Designing a Minibinder Against a Mycobacterial Nitroreductase

The surface we're looking at belongs to a nitroreductase from the Mycobacteriaceae. It is built mostly from helices, with leucines, an isoleucine, a methionine and a tryptophan lying among charged side chains. A helical minibinder of 94 residues covered it.

The target sequence: MQMLSSRQSIDEMAAICAAADRIRFLTPRLHAEMTSELRWPGDPDPDAGIDVRSLELGPGGDLALTILRRPEVMADLAAWDAGGMLGAETSARIKSSSALVVVTARGHALTDYARGGSAAEAVWVLAQSHGLAVQPISPSFLYVVDERELQDVAPDHVGELTELRSRFLRAAGLDTAAGEVPILVLRLAYAAPASVRSRRRPLAVDAPQLR

The starting binder: SRFSGMSQTERIVVVLAVLLRLKEVDRDLYRRLIDFIGLDEDIAEELVEEFSELLEEFGPDKFGSSEYKEAVKKFRSKANEDKIQEFVDQLFGN

Folding the sequences together gives this model.
């Protein structure tokens, strides 16, 4: 688990996630693969992983995801936003954060995601005890989908997505050779002007990215 | 707010664009969306048709311009803005 609290690191993460979201909307098949194969509610493997997006959905969110499975809708959104609008919401939300926490697991197995979910809950409880609001953000396709799958679903963007993944791992200070994989990004923001001066390090104490 | 990514005008244009496409390819989802945002079907048909005509004449490059302004204002006055906000936020993964 890694904490990002400098303006530079938050702005870098905002740029990475905005670019990834824009590519997702420009690549209807990548969006469909993420929504149909990777942790889609009602899939044949209901015990696979953390279904983070479906747990946060109200009736409008369920409707939105159902509509976005129409490739015709995705094509229109991509054609109409010549690269500007589709990432701007993500960038603005991330830039408004006081800190970001990258939650990690040792792999993609169900037990790995369950351990990551417990770590995320601990961060949420601790942040709230310090007057910090917590909101999950997750460009999961950026680090969950392997390179062969990227070549299959997004052949025109593999190079750019691979570079975005590398930038993400560097910004988060993660060592994938040690088996750490990002599973969730949490944004933390002050609900009030009160200063919180916790000196305790985040749970990922061996990482150099706490700045 | 300098942290807002989309204007309310942009959100409404996205909803109109989605409705226009759904009217052509998935009438059931079209009806579900207009019901969710609080529009009568007859009103939604009128607004979507007006938007379609503007889009054909002026294209998407003019979405923030005066050519679309009255259609956006009509839509905004008839639909539930909180529900539009919810839908669009989820559409972009928020």
């Amino acid at each position: 688990m890694q904490m990002l609290s400098s303006r530079q690191s938050i702005d870098e993460m905002a740029a990475i996630c905005a670019a990834a979201d824009r590519i997702r909307f420009l690549t209807p098949r990548l969006h469909a693969e993420m929504t149909s194969e990777l942790r889609w509610p009602g899939d044949p493997d209901p015990d696979a992983g953390i279904d983070v997006r479906s747990l946060e959905l109200g009736p409008g969110g369920d409707l939105a995801l159902t509509i976005l499975r129409r490739p015709e809708v995705m094509a229109d959104l991509a054609a109409w936003d010549a690269g500007g609008m589709l990432g701007a919401e993500t960038s603005a939300r991330i830039k408004s954060s006081s800190a970001l926490v990258v939650v990690t697991a040792r792999g993609h197995a169900l037990t790995d995601y369950a351990r990551g979910g417990s770590a995320a809950e601990a961060v949420w409880v601790l942040a709230q005890s310090h007057g910090l609001a917590v909101q999950p953000i997750s460009p999961s396709f950026l680090y969950v989908v392997d390179e062969r799958e990227l070549q299959d679903v997004a052949p025109d963007h593999v190079g750019e997505l691979t570079e975005l993944r590398s930038r993400f791992l560097r910004a988060a200070g993660l060592d994938t050779a040690a088996g750490e994989v990002p599973i969730l990004v949490l944004r933390l923001a002050y609900a009030a002007p009160a200063s919180v001066r916790s000196r305790r390090r985040p749970l990922a104490v061996d990482a150099p990215q706490l700045r | 707010s300098r942290f807002s990514g989309m204007s309310q005008t942009e959100r409404i244009v996205v909803v109109l664009a989605v409705l226009l496409r759904l009217k052509e390819v998935d009438r059931d989802l079209y009806r579900r969306l207009i019901d969710f945002i609080g529009l009568d079907e007859d009103i939604a048909e009128e607004l979507v048709e007006e938007f379609s005509e503007l889009l054909e004449e002026f294209g998407p490059d003019k979405f923030g311009s005066s050519e679309y302004k009255e259609a956006v204002k009509k839509f905004r006055s008839k639909a539930n803005e909180d529900k539009i906000q919810e839908f669009v936020d989820q559409l972009f993964g928020n």

Every structure I'll describe, and every gain, loss or lack of change, was computed rather than measured. Each variant was made from the best design so far, which I'll call the working design.

We begin with A17V and L29S. In the binder's first helix, Ala17 rested on target Trp80, while Leu29, in the second helix, lay against target Thr66, Ile67 and Arg70. The predicted change in binding was essentially nil, and the starting sequence remained the working design. The binder shifted, Val17 reached target Asp76 and Leu77 as well as Trp80, and Ser29 only grazed the surface. Packing gained in one place may have offset packing lost in the other.

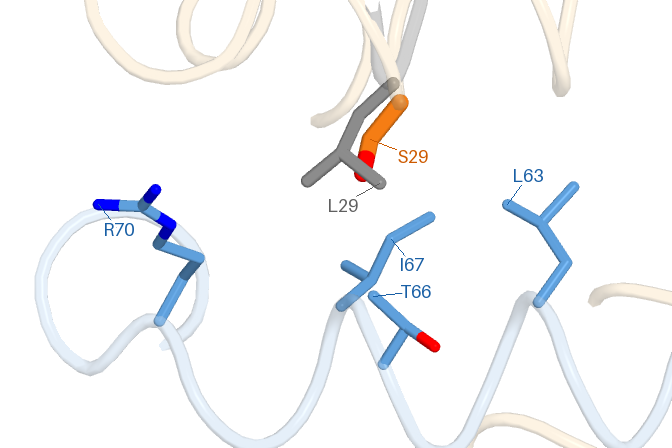
L29S beside target Leu63, Thr66, Ile67 and Arg70, with the old side chain gray, the new one orange and target residues blue. The close-ups each come from a single predicted structure, whose polar contacts are dashed; the text counts only contacts that most of the models share.

Q90N shortened an amide side chain in the binder's fifth helix, where Gln90 touched target Leu57 and Gly61. With this replacement, the modelled hold on the target was much the same, and it wasn't kept. Asn90 settled against target Gly60 and Gly61, apparently trading one modest contact for another.

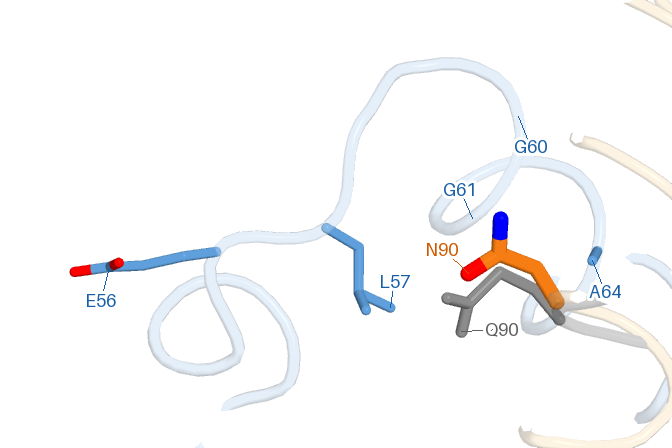
Q90N near target Leu57, Gly60 and Gly61.

Next came F51M with L91F. Binder Phe51, in the third helix, had no consistent partner on the target, and Leu91, in the fifth, sat against target Ala64 and Leu68. Had the pair been adopted, the target would have been held about equally tightly, by prediction. Met51 found no lasting contact either. Phe91 extended to target Leu77, but the binder moved and its Arg11 lost a salt bridge to target Glu89, perhaps cancelling any benefit.

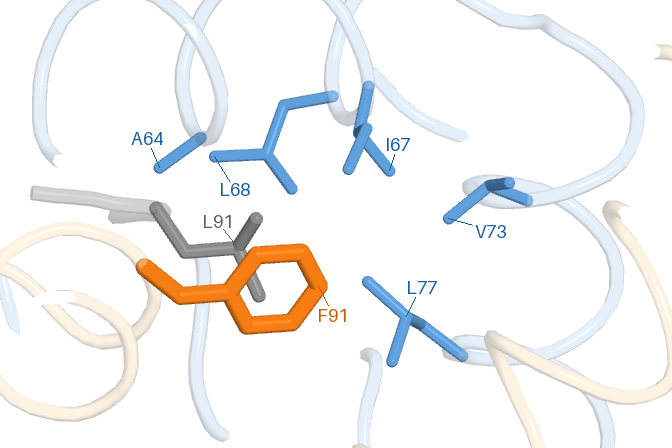
L91F among target Ala64, Leu68 and Leu77.

L55Q put a polar residue in the binder's third helix, where Leu55 made no regular contact with the target. The computed effect on binding was negligible, so the working design stood. Gln55 now met target Trp80, as did binder Val13 and Tyr68, but those additions brought no evident advantage.

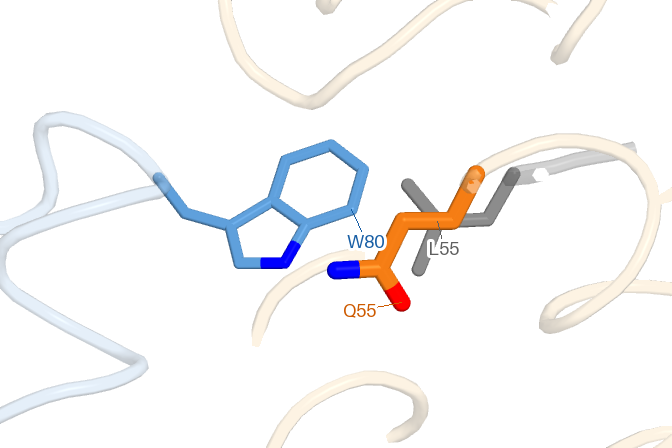
L55Q next to target Trp80.

E86K and Q90G both fell in the fifth helix. Binder Glu86 leaned on target Gly60 and hydrogen-bonded to its backbone, while Gln90 met target Leu57 and Gly61. With both replaced, the predicted grip hardly changed, and neither was retained. Lys86 and Gly90 only brushed the target, which suggests that the original contacts, hydrogen bond included, had contributed little.

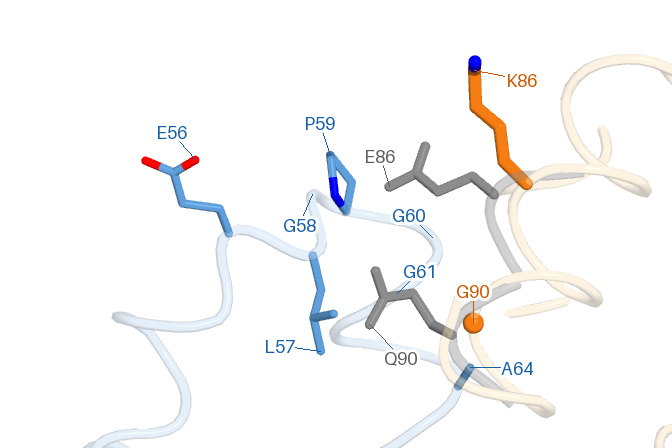
Q90G and E86K near target Leu57, Gly60, Gly61 and Ala64.

Now take R21N with R32N. Binder Arg21, in the first helix, lay along target Glu72, Val73 and Asp76, forming a salt bridge with the aspartate. Arg32, in the binder's second helix, touched target Leu63. Were this pair adopted, the target would be expected to be held far more weakly, so it was dropped. The binder could no longer be placed reliably. Asparagine has neither arginine's reach nor its charge, but this variant couldn't tell us which position mattered.

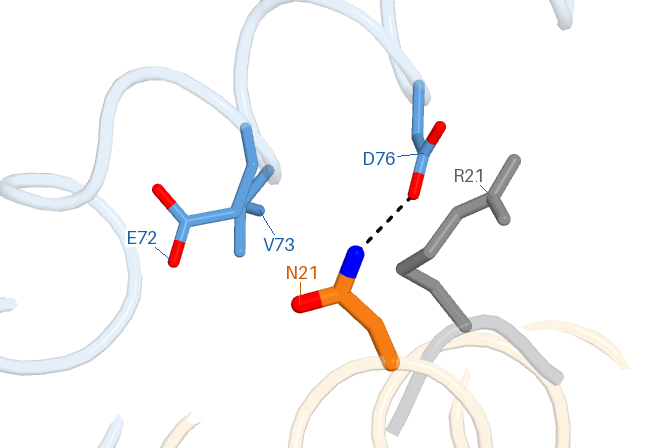
R21N facing target Glu72, Val73 and Asp76.

R21Y and L29M exchanged that same salt-bridging arginine for an aromatic residue, and put methionine where binder Leu29 met target Thr66, Ile67 and Arg70. The predicted change in binding was a large decrease, and the working design stayed put. There was no trustworthy model of the new contacts. Tyrosine can't supply a positive charge to target Asp76, although the methionine may also have done harm.

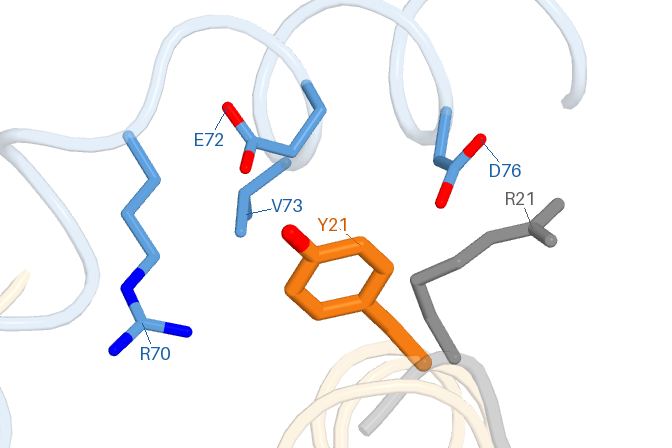
R21Y with target Arg70, Glu72, Val73 and Asp76.

R21L changed only the binder arginine that lay across target Glu72, Val73 and Asp76. With leucine there, the computed hold loosened greatly, and the variant was discarded. Again no dependable arrangement emerged, but this time a single replacement was responsible. All three substitutes for Arg21 were uncharged, so I'd infer that this acidic patch favored a long, positive side chain.

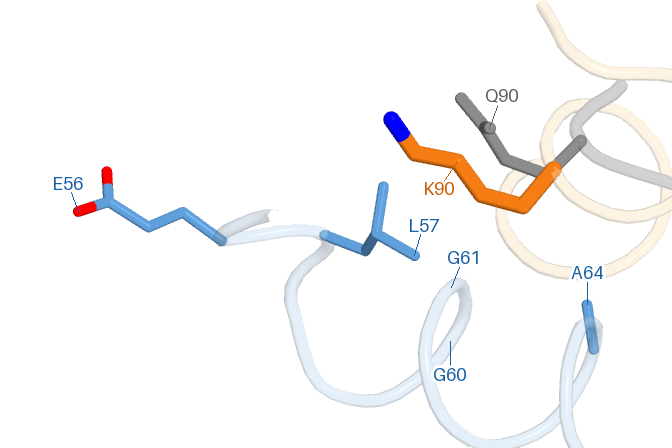
R21L opposite target Glu72, Val73 and Asp76.

Q90K brought a positive charge to the spot where binder Gln90 touched target Leu57 and Gly61. Had it been taken up, the target would have been held about as tightly in the model. Lys90 lay against target Gly60 and Gly61, just as asparagine had. These glycines offer only backbone, which may explain why the choice of side chain mattered so little.

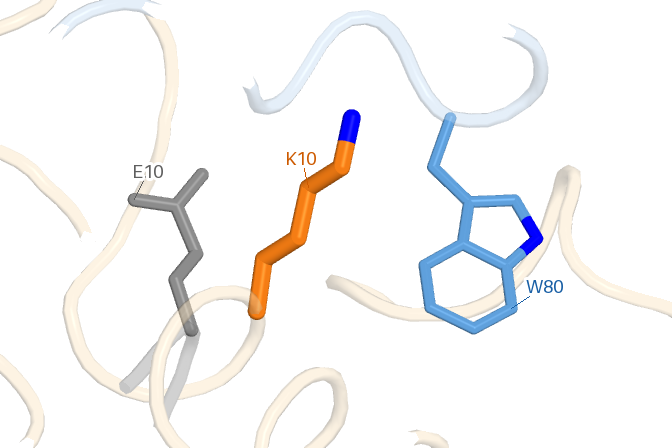
Q90K near target Glu56, Leu57, Gly60 and Gly61.

E10K reversed a charge in the binder's first helix, where Glu10 rested on target Met85. The estimated change in binding was close to none, and glutamate stayed. Lys10 skimmed target Trp80 as the binder shifted. Target Glu89 lost its salt bridge with binder Arg11, but also escaped the like charge of binder Asp89, so those effects may have balanced.

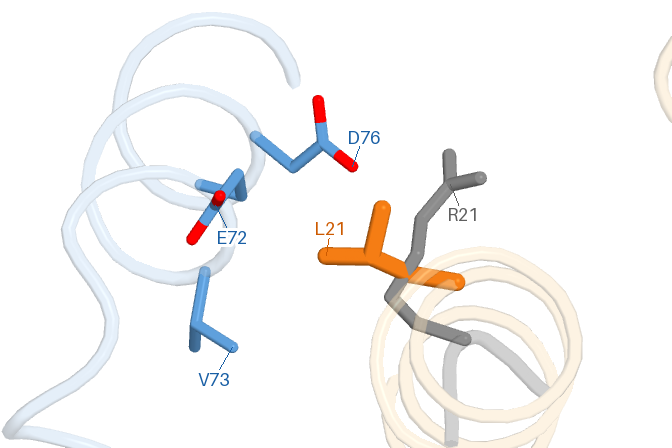
E10K beside target Trp80, with the old binder laid onto the new pose.

Then K62G was paired with Q90N. Binder Lys62 sat in a loop with no stable target contact, and Gln90, you'll recall, met target Leu57 and Gly61. With these two, the predicted hold was practically unchanged, and neither went forward. The binder shifted, its Gly62 remained unengaged, and its Asn90 again found target Gly60 and Gly61. Both positions seemed tolerant.

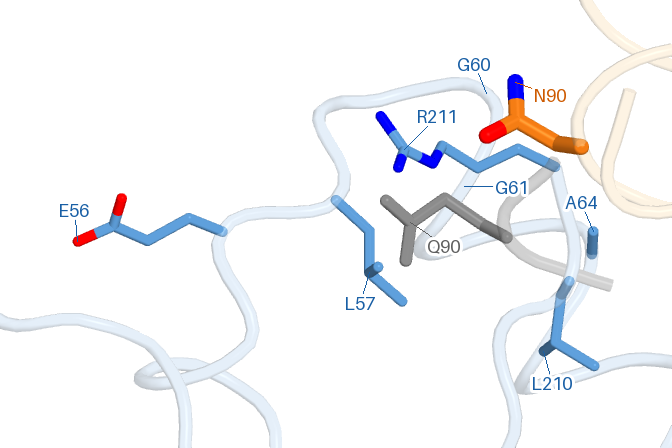
Q90N with target Leu57, Gly60, Gly61, Leu210 and Arg211.

L91F then appeared alone, enlarging the binder leucine that sat on target Ala64 and Leu68. Were it adopted, we'd expect the target to be held about equally tightly, so leucine remained. The ring again reached target Leu77, and the binder again shifted, parting its Glu10 from target Met85 and its Arg11 from target Glu89. Making room for a rigid ring probably cost about what the ring gained.

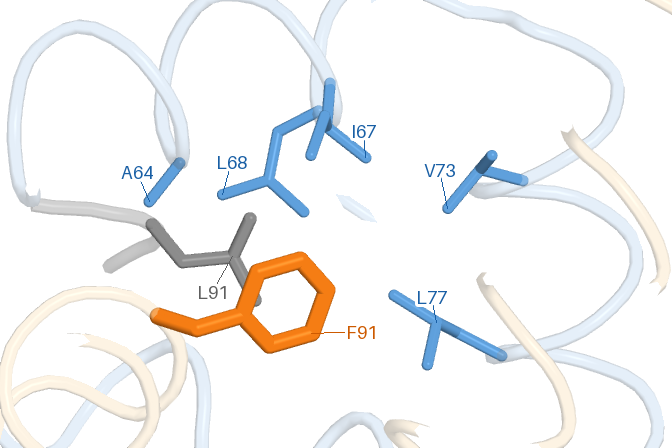
L91F amid target Ala64, Ile67, Leu68, Val73 and Leu77.

F63P came with D89Q. Binder Phe63, in a loop, lay against target Trp80, and Asp89, in the fifth helix, sat near the negative charge of target Glu89. The predicted change in binding was an increase, and this variant became the working design. Pro63 touched target Met85, and Gln89 made only glancing contact with target Glu89 and Arg93. Meanwhile, binder Val13 met target Trp80, and binder Val18 met target Ile67 and Val73. Less charge repulsion, a stiffer loop or better packing of the first helix could each have helped, and neither replacement can be credited alone.

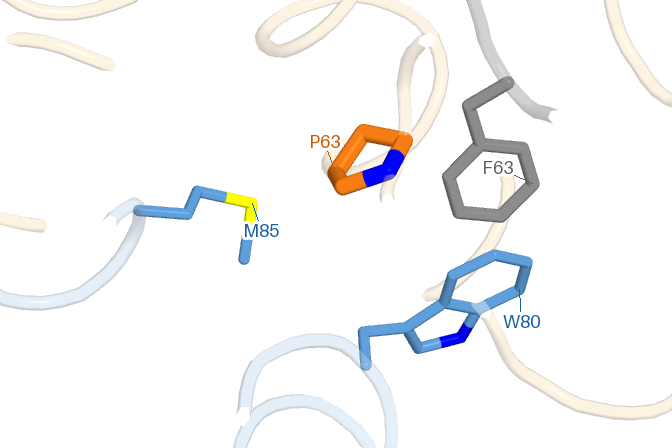
F63P near target Trp80 and Met85.

On that background, L91M put an unbranched side chain where binder Leu91 touched target Ala64 and Leu68. With methionine, the modelled hold tightened greatly, and it joined the working design. Met91 lay against target Ile67 and Leu68. Elsewhere, binder Arg32 gained a salt bridge to target Asp62, while Val18 and Pro63 let go of target Ile67 and Met85, respectively. A flexible chain plausibly fitted this hydrophobic surface in a way that branched leucine and rigid phenylalanine couldn't.

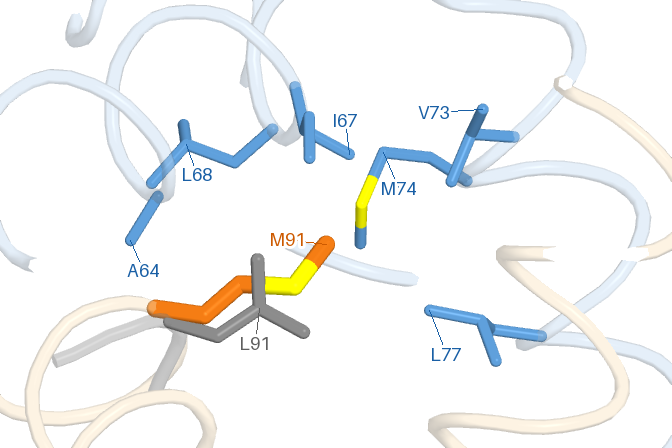
L91M among target Ala64, Ile67, Leu68 and Leu77.

Y68F and M91L came together. The first removed the hydroxyl from binder Tyr68, a fourth-helix residue touching target Trp80. The second restored leucine where binder Met91 met target Ile67 and Leu68. Had they been adopted, the target would have been held far more weakly, according to the prediction. Phe68 had no lasting target contact, Leu91 returned to target Ala64 and Leu68, and binder Val14 and Val18 came off target Leu77. Given what L91M did alone, its reversal probably explained much of the loss, though Y68F may have added to it.

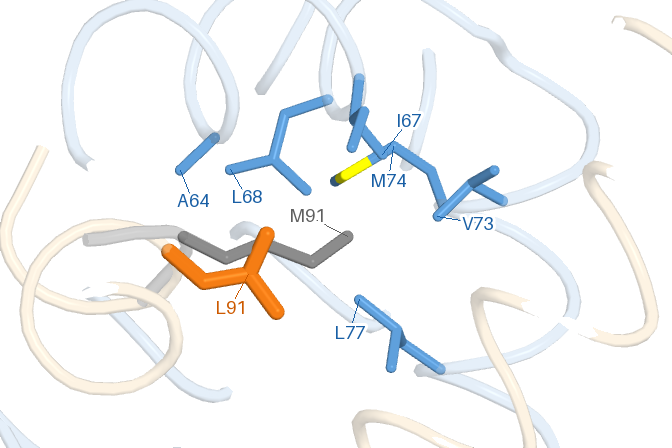
M91L among target Ala64, Ile67, Leu68 and Leu77.

L22M altered the binder's first helix, where Leu22 rested on target Ile67. The computed change in binding was a steep fall, and leucine was retained. Met22 lay against target Arg70 instead. Farther away, binder Phe3 left target Lys95 and Ser96, and binder Met6 lost its backbone hydrogen bond to target Glu89. A few contacts formed elsewhere, but leucine's fit on Ile67 may have helped seat the whole binder. Notice how differently the same exchange fared at two positions beside the same target residue.

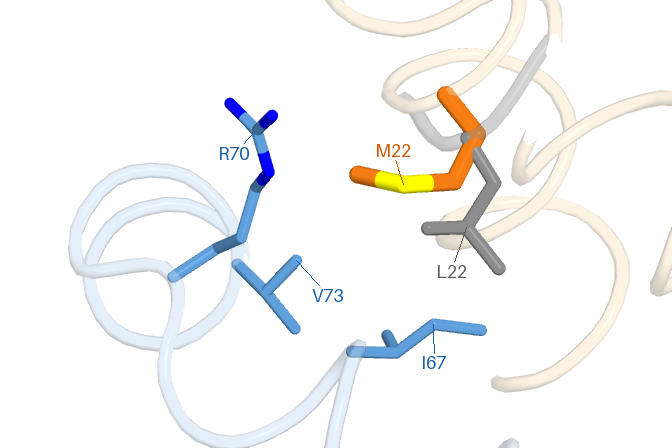
L22M beside target Ile67, Arg70 and Val73.

V13I enlarged a first-helix binder valine that touched target Trp80, and its companion, L29R, put a charge where binder Leu29 covered target Thr66 and Ile67. With this pair, the predicted hold slackened sharply, and both were left behind. The binder's placement was too uncertain to read contacts from. Arginine might sit poorly on a largely nonpolar patch near target Arg70, particularly as serine had been tolerated there in an earlier pair, but crowding by Ile13 was also possible.

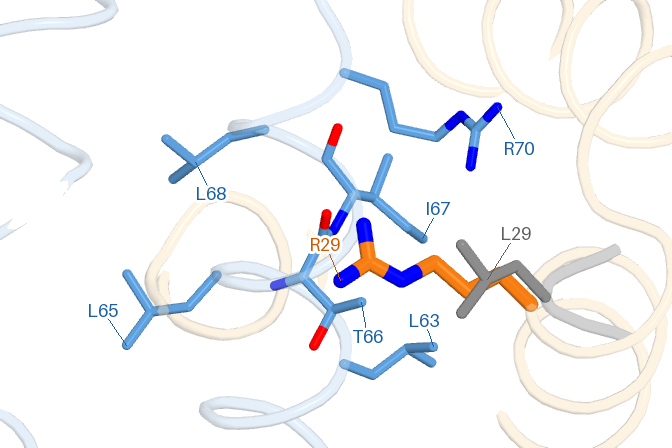
L29R near target Leu63, Thr66, Ile67 and Arg70, with the variant laid onto the earlier design's pose.

Consider A17G with D26L. Binder Ala17 now only brushed target Asp76, Leu77 and Trp80, while Asp26, in the loop after the first helix, formed a salt bridge with target Arg70. Were these adopted, the target would be expected to be held much more weakly, and so they weren't. No reliable complex came out of the calculation. Leucine can't make that salt bridge, and glycine tends to destabilize a helix, so either or both could have been responsible.

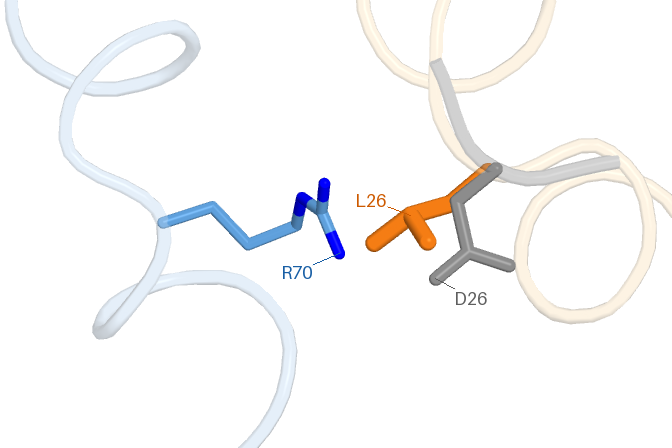
D26L beside target Arg70, with the variant laid onto the earlier design's pose.

That left the design carrying F63P, D89Q and L91M as the best overall. It was predicted to bind far better than the start, with a confidently modelled interface.

Its sequence: SRFSGMSQTERIVVVLAVLLRLKEVDRDLYRRLIDFIGLDEDIAEELVEEFSELLEEFGPDKPGSSEYKEAVKKFRSKANEDKIQEFVQQMFGN

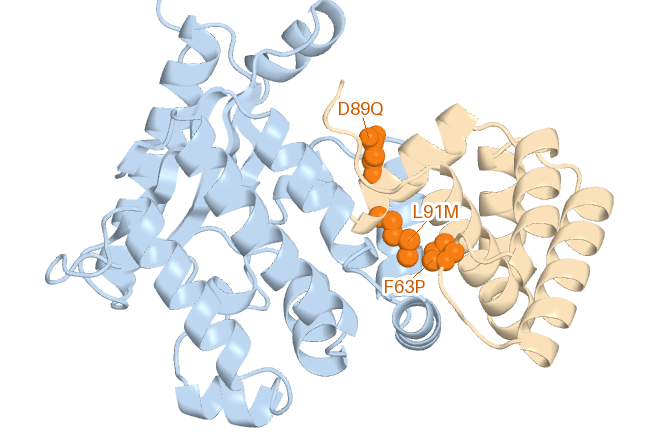
The whole final complex, with the target pale blue, the binder pale orange and the side chains that differ from the start as orange spheres.

So what did this target want from a binder? Most clearly, the predictions favored a flexible methionine at binder position 91 against target Ile67 and Leu68, a leucine at 22 against target Ile67, and a long, positive arginine at 21 reaching target Asp76. From paired replacements, and so less certainly, they favored proline at 63 together with neutral glutamine at 89, an acidic residue at 26 facing target Arg70, and keeping binder Val13 and Tyr68 around target Trp80.

Binder positions 10, 86 and 90 looked forgiving, and the salt bridge from binder Arg11 could be lost with little net effect. What the predictions argued against was removing the arginine at 21, putting methionine at 22 or going back to leucine at 91, and, more tentatively, arginine at 29 or glycine at 17. Extra contacts alone often left predicted binding where it was, so the fit of each side chain seemed to count for more than how much it touched.